Side-chain swaps in a minibinder against a VRR-NUC domain-containing protein

The target, a VRR-NUC domain-containing protein, has the sequence: MRKESVEQEIVISWCNIQSCAYKELELIHHVPNGGKRNRLEAAALKRQGVKAGVPDLSLPVARNNFHGLYIEMKVGSNTCTDNQKEWLRRLKEEGYMCKVCYGADEAIGIIKEYLNIKERW

The starting binder, a helical design of 85 residues, has the sequence: DEKFIKEAKKVIKKAKEVIAKQEKKGGKVDDETLRTFKLLFEMLEAAVKYAEELIKKGDDKYKKLAKEIRKLTKMIEAIIEEAQQ

Folding the sequences together gives this model.
């Protein structure tokens, strides 16, 4: 089982390559939401607006009456924290599509569905 | 264009690694490895399409890259099709 960060990198790499055909994918980005940092770096980022629990990936492309897509990345049997669940609920209320995805292939599948990209397999 | 080439080369390197691992391991392709091959195929296919467009516009320096990508794409496609039968 690959680490969550590795799965996220695969999603980003896939989006970067596919943006040659689907320019909207250039807009995919990681929203900083935690991770291991020294105390000075963590404090500075918090002052700059980093918030725990924000979903990992944002695609700010309006489709299917949604204002954008948020994805929370997970691996294995990991579940969302209460904070993550609250962020997903609040974003859904604001008209975003919100998904929890286990691994890169699930996340890519959701992105394909959101952008109506035809499956190959 | 520089960012595209860098990303394409990363995908090529990863594809070669996954192929070599599967060849050394032998046997049936497990589900996780199959999913990896499918993602690599998609990325390589998009990359070669873009490289071919650049070649059509007269940018011949991508010919080697495109040839390498096509070779990997064919190998991976064969692996995927065999694994799904």
């Amino acid at each position: 089982m690959r680490k969550e960060s590795v799965e996220q990198e695969i999603v980003i790499s896939w989006c970067n390559i596919q943006s040659c055909a689907y320019k909207e994918l250039e807009l995919i980005h990681h929203v900083p939401n935690g991770g291991k940092r020294n105390r000075l770096e963590a404090a500075a980022l918090k002052r700059q607006g980093v918030k725990a629990g924000v979903p990992d990936l944002s695609l700010p492309v309006a489709r299917n009456n949604f204002h954008g897509l948020y994805i929370e990345m997970k691996v294995g049997s990991n579940t969302c924290t209460d904070n993550q669940k609250e962020w997903l609920r609040r974003l859904k209320e604001e008209g975003y599509m919100c998904k929890v995805c286990y691994g890169a292939d699930e996340a890519i599948g959701i992105i394909k569905e959101y952008l109506n990209i035809k499956e190959r397999w | 264009d520089e960012k595209f080439i860098k990303e394409a080369k990363k995908v090529i390197k990863k594809a070669k690694e996954v192929i070599a691992k599967q060849e050394k391991k032998g046997g049936k392709v497990d589900d996780e490895t199959l999913r990896t091959f499918k993602l690599l195929f998609e990325m390589l296919e998009a990359a070669v399409k873009y490289a071919e467009e650049l070649i059509k516009k007269g940018d011949d320096k991508y010919k080697k890259l495109a040839k390498e990508i096509r070779k990997l794409t064919k190998m991976i496609e064969a692996i995927i099709e065999e694994a799904q039968q």

The site spans two helical stretches of the target, Glu7 to Ala21 and Ala104 to Lys112, together with the loop residues Arg2, Arg120 and Trp121. The binder meets it mainly through helix 2, with support from helices 1 and 3. All structures described here are computational predictions, and each outcome is a score calculated at the interface rather than a measurement.

1. R35M + A46S is level with the starting design by the score, and the parent sequence stays unchanged. Met35 still rests against target Asp105 but cannot form the arginine's salt bridge, while Ser46 adds a hydrogen bond to target Gln18. The effects may cancel, or both may be small.

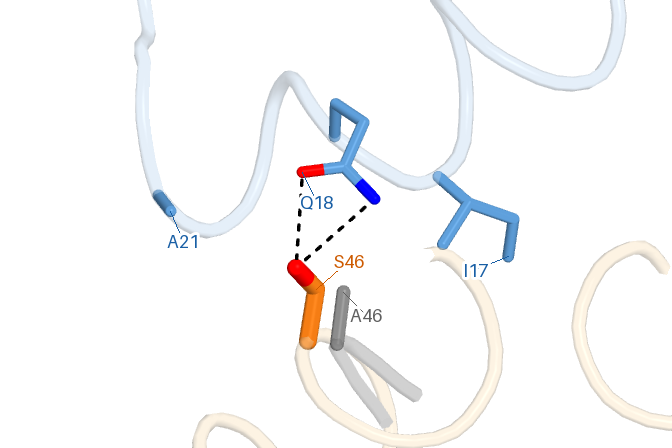
A46S beside target Ile17, Gln18 and Ala21, with the old side chain gray, the new one orange and target residues blue. These views use one predicted model apiece and draw its polar contacts as dashes; a bond that most other predictions lack is treated as absent in the text.

2. L39I is predicted to bind far better and becomes the parent sequence. Leu39 lies against target Ile108 alone, whereas Ile39 also reaches Ile10, Ala104 and Asp105, and binder Met43 gains contact with target Ser13. Branching nearer the backbone probably fits this largely nonpolar patch more closely.

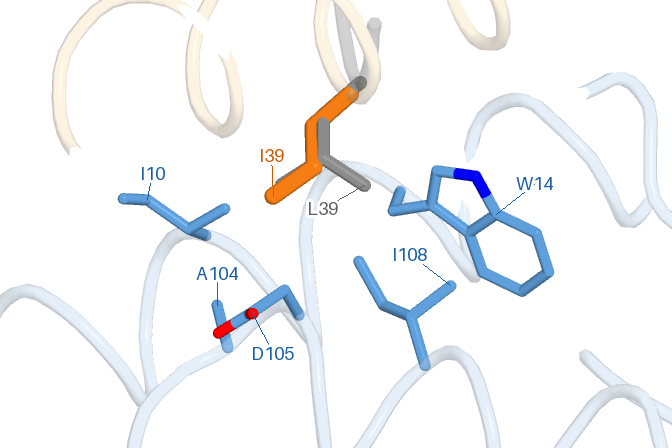
L39I among target Ile10, Trp14, Ala104, Asp105 and Ile108.

3. E42D leaves the score essentially unchanged and is not kept. The shorter acid preserves the hydrogen bonds to target Trp14 and Gln18 and the salt bridge to Lys112, while escaping the like charge of Glu119. Losses elsewhere may offset that relief: binder Glu7 no longer hydrogen-bonds to target Ser13, and binder Glu32 parts from target Arg2.

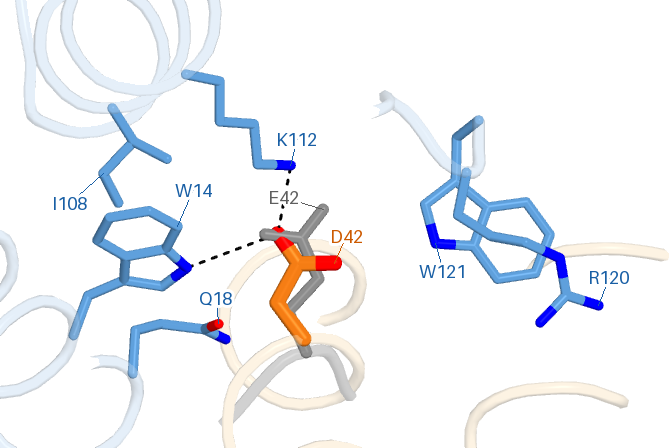
E42D with target Trp14, Gln18 and Lys112.

4. Y50E is predicted to bind about as well as the parent sequence, which is retained. Packing between the tyrosine and target Cys20 gives way to a salt bridge with target Arg120. The binder also sits differently, so the comparison involves more than one exchanged contact.

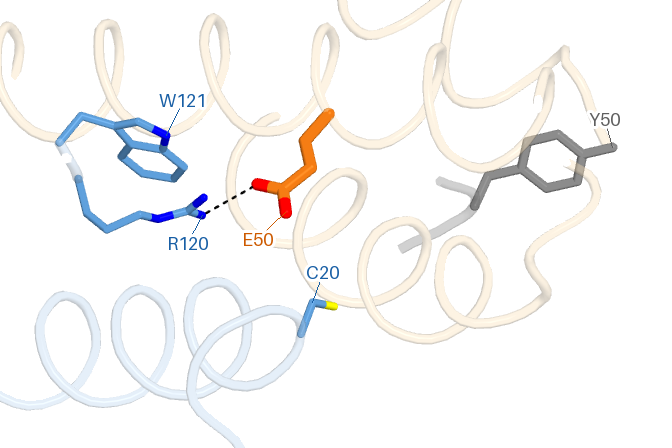
Y50E near target Cys20, Arg120 and Trp121, with the old binder laid onto the new pose.

5. E7Y + I39L is far inferior by the score. Binder Tyr7 touches target Asn16 but lacks the glutamate's contacts with Ser13 and Ile17, and Leu39 only grazes target Ile10 and Ile108. Undoing the isoleucine swap probably accounts for much of the decline, although the tyrosine may contribute.

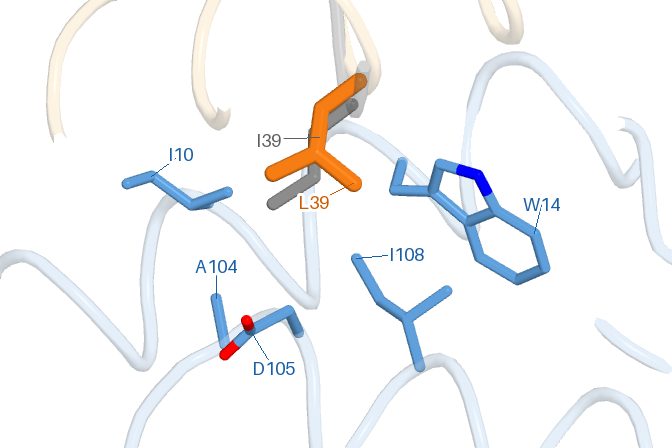
I39L among target Ile10, Ala104, Asp105 and Ile108.

6. The variant E7S + A46L is predicted to bind worse. Leu46 meets target Ile17 and Gln18 more fully than alanine does, but binder Glu42 loses its backbone hydrogen bond with Gln18. The small Ser7 gives up the bond to target Ser13 and scarcely reaches Asn16 and Ile17. Either swap could be responsible.

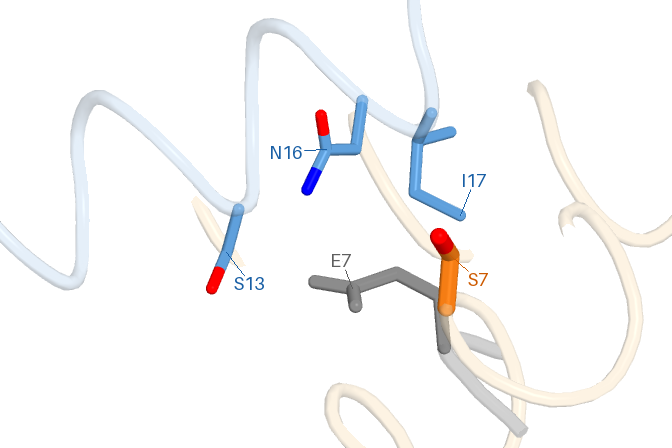
E7S beside target Ser13, Asn16 and Ile17.

7. E32S + E77D makes no appreciable difference to the score and is set aside. Asp77 maintains the salt bridge to target Arg120, while Ser32 loses the one to target Arg2, which suggests that the latter pairing is dispensable.

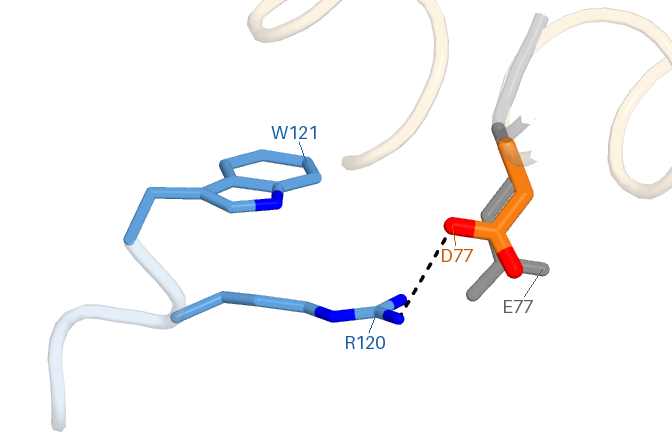
E77D next to target Arg120 and Trp121.

8. With K38V + E45D, predicted binding is far worse. Val38 hardly reaches target Trp121, where the long lysine chain lies in the parent sequence. Asp45 still pairs with target Arg120, but the bridge from binder Glu32 to target Arg2 disappears. Reduced cover of the tryptophan is a plausible cause, though neither swap is tested alone.

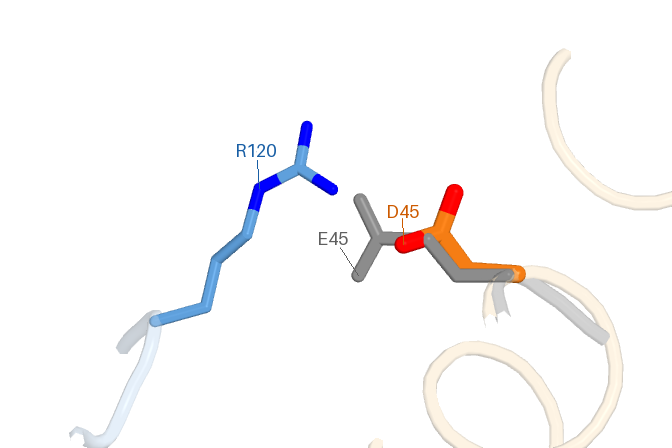
E45D with target Arg120.

9. E32I + I39L proves far inferior by the score. Ile32 cannot pair with target Arg2, and Leu39 keeps only Ile108 of the isoleucine's target partners. Because variant 7 tolerates losing the same salt bridge, position 39 is the likelier cause.

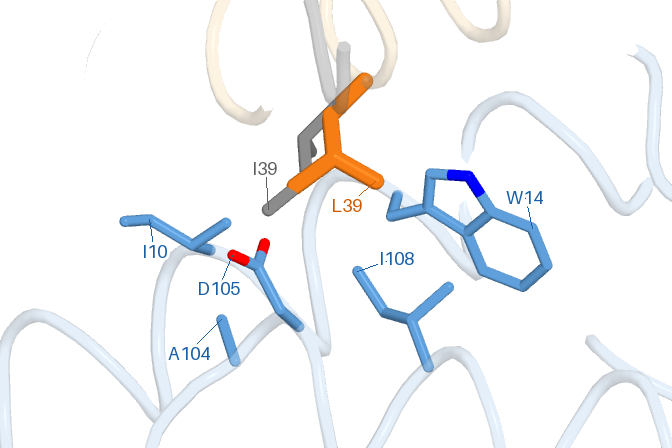
I39L facing target Ile10, Trp14, Ala104 and Ile108.

10. A46V + Q84L is superior by the score, and both swaps enter the parent sequence. Val46 settles against target Ile17, Gln18 and Ala21, and Leu84 against target Trp121, where their predecessors make only glancing contact. Binder Glu81 also gains a salt bridge to target Arg120. The added nonpolar packing appears to outweigh lost hydrogen bonds to target Ser13 and Arg2 and lost contact with Ala104, but the credit cannot be divided between the swaps.

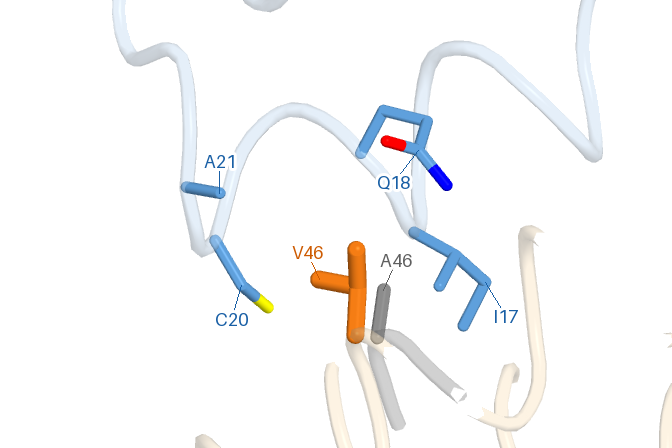
A46V with target Ile17, Gln18, Cys20 and Ala21.

11. I39V + L84I is predicted to bind worse than the new parent sequence. Ile84 remains on target Trp121, whereas Val39 holds target Ile108 but loses Ile10. Valine branches like isoleucine and is one carbon smaller, so reach may matter here as well as shape.

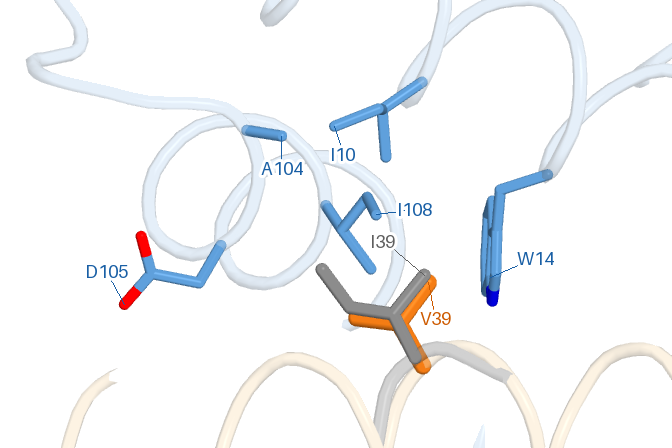
I39V among target Ile10, Trp14 and Ile108.

12. Y50E, now made in the updated parent sequence, is far inferior by the score. Once more the binder shifts, exchanging contact with target Cys20 for a salt bridge to Arg120. These contacts do not explain why the same exchange is tolerated in variant 4.

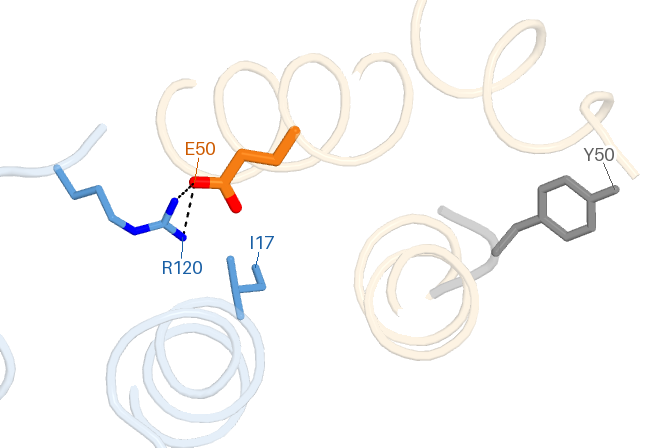
Y50E near target Ile17 and Arg120, with the old binder superimposed on the new pose.

13. Q22H + E42D is predicted to bind better, and the pair is carried forward. Asp42 keeps the hydrogen bond to target Trp14 and the bridge to Lys112, adds packing against Trp14 and avoids Glu119, while losing the backbone bond with Gln18. Neither residue at binder position 22 makes a lasting target contact. The aspartate thus offers the more visible explanation, but it is neutral alone in variant 3, so His22 or the intervening swaps may matter.

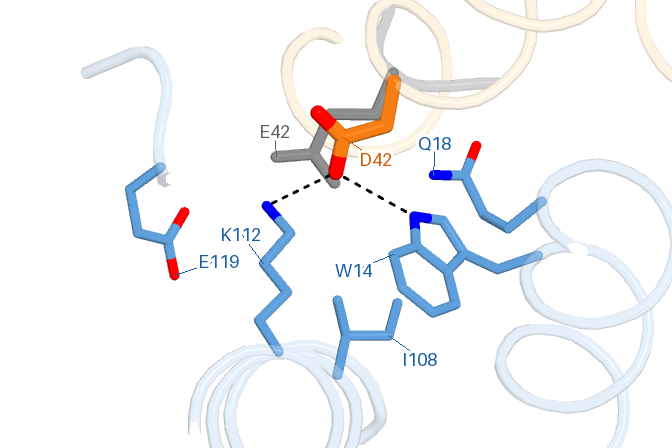
E42D with target Trp14, Gln18, Lys112 and Glu119.

14. For E7H + Y50T, the prediction is far worse binding. Binder His7 loses touch with target Asn16 and Ile17, and Thr50 meets target Trp121 instead of Cys20 in an altered pose. Every replacement of Tyr50 so far accompanies such a shift, suggesting that its ring helps position the binder.

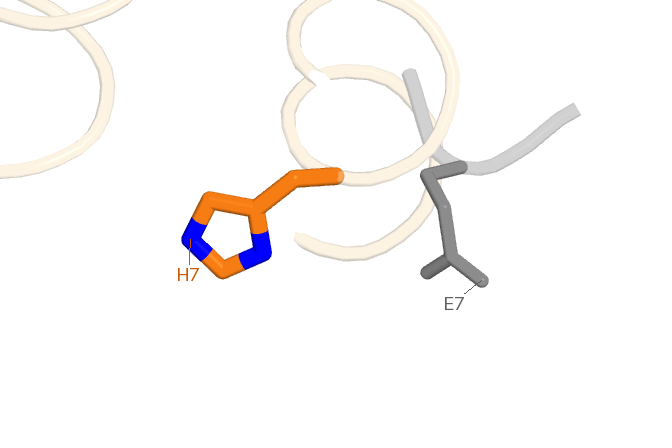
E7H, with the old binder laid onto the new pose and no target residue close enough to draw.

15. R35K is comparable to the parent sequence by the score and is not adopted. Lysine retains the salt bridge to target Asp105, loses that to target Glu7 and avoids the like charge of Arg2. Binder Ile39 regains target Ala104 and Asp105 as binder Glu32 loses Arg2, so gains and losses may balance.

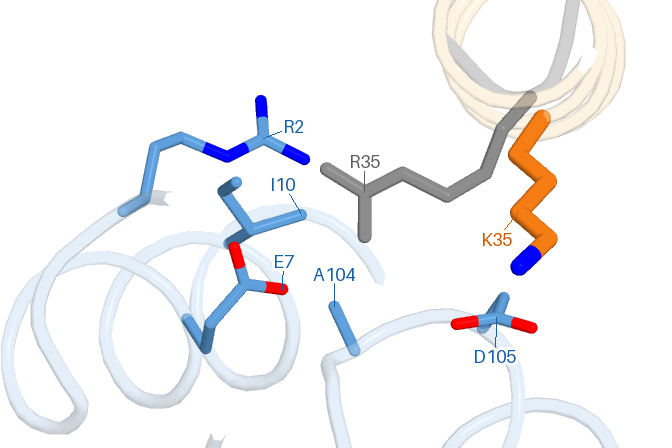
R35K beside target Arg2, Glu7 and Asp105.

16. F4M + E7F is inferior by the score. Met4 contacts target Ile17 in addition to Cys20, and Phe7 rests on target Asn16 and Ile17 as the glutamate does. The contacts offer no clear reason for the decline.

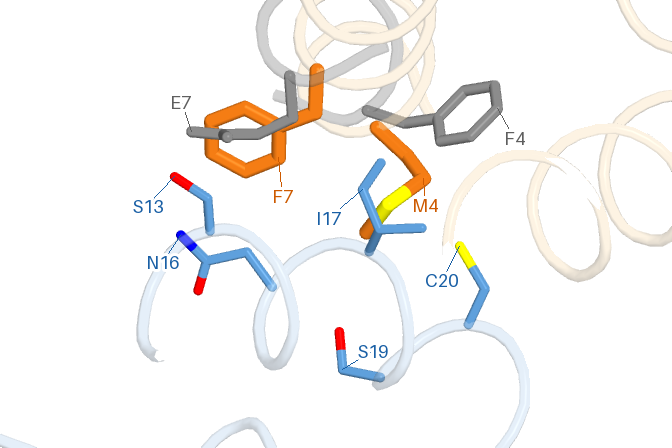
F4M + E7F near target Asn16, Ile17 and Cys20.

17. M43Y is predicted to bind far worse. Tyr43 hydrogen-bonds to target Ser13 and the backbone of Trp14 but abandons Ile17. Binder Val11 also loses target Ile17, and binder Arg35 no longer rests against target Arg2. The rigid ring probably disturbs packing that the flexible methionine allows.

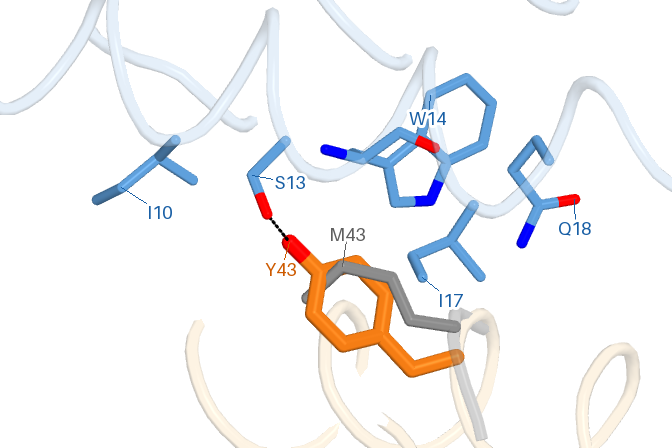
M43Y among target Ser13, Trp14 and Ile17.

The best design overall carries Q22H + L39I + E42D + A46V + Q84L and is predicted to bind far better than the starting design, with a confidently modelled interface. Its sequence is: DEKFIKEAKKVIKKAKEVIAKHEKKGGKVDDETLRTFKILFDMLEVAVKYAEELIKKGDDKYKKLAKEIRKLTKMIEAIIEEALQ

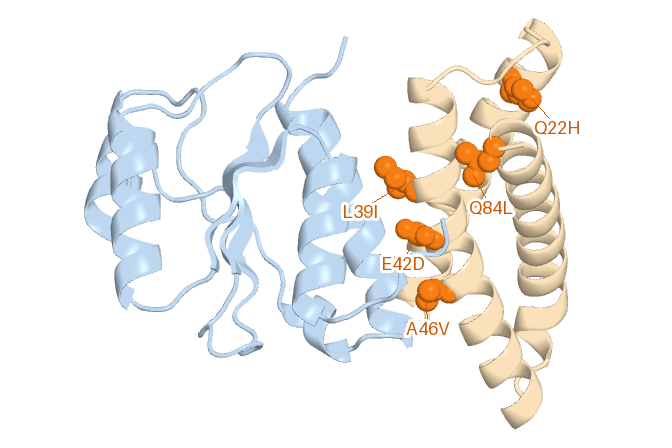
The final complex, with the target pale blue, the binder pale orange and side chains that differ from the start as orange spheres.

The predictions favor closely fitted nonpolar side chains along binder helix 2. The clearest preference is for isoleucine at position 39, against target Ile10 and Ile108. Methionine at 43 suits target Trp14 and Ile17, and tyrosine at 50 suits Cys20. Valine at 46, facing target Ile17, Gln18 and Ala21, is favored jointly with leucine at 84, which joins binder Lys38, Phe41 and Ile80 around target Trp121.

Among the polar positions, the favored design places aspartate at 42, between target Trp14 and Lys112, although its advantage appears only alongside His22 in the later parent sequence. Either arginine or lysine at 35 pairs with target Asp105, and acids at 77 and 81 meet target Arg120. Binder Glu7 is worth keeping, since every variant replacing it scores worse, albeit always with a second swap. The predictions argue against leucine and probably valine at 39, tyrosine at 43, shortening 38 and 45 together, and replacing Tyr50. On this surface, a new hydrogen bond or salt bridge gained at the expense of packing brings no predicted improvement.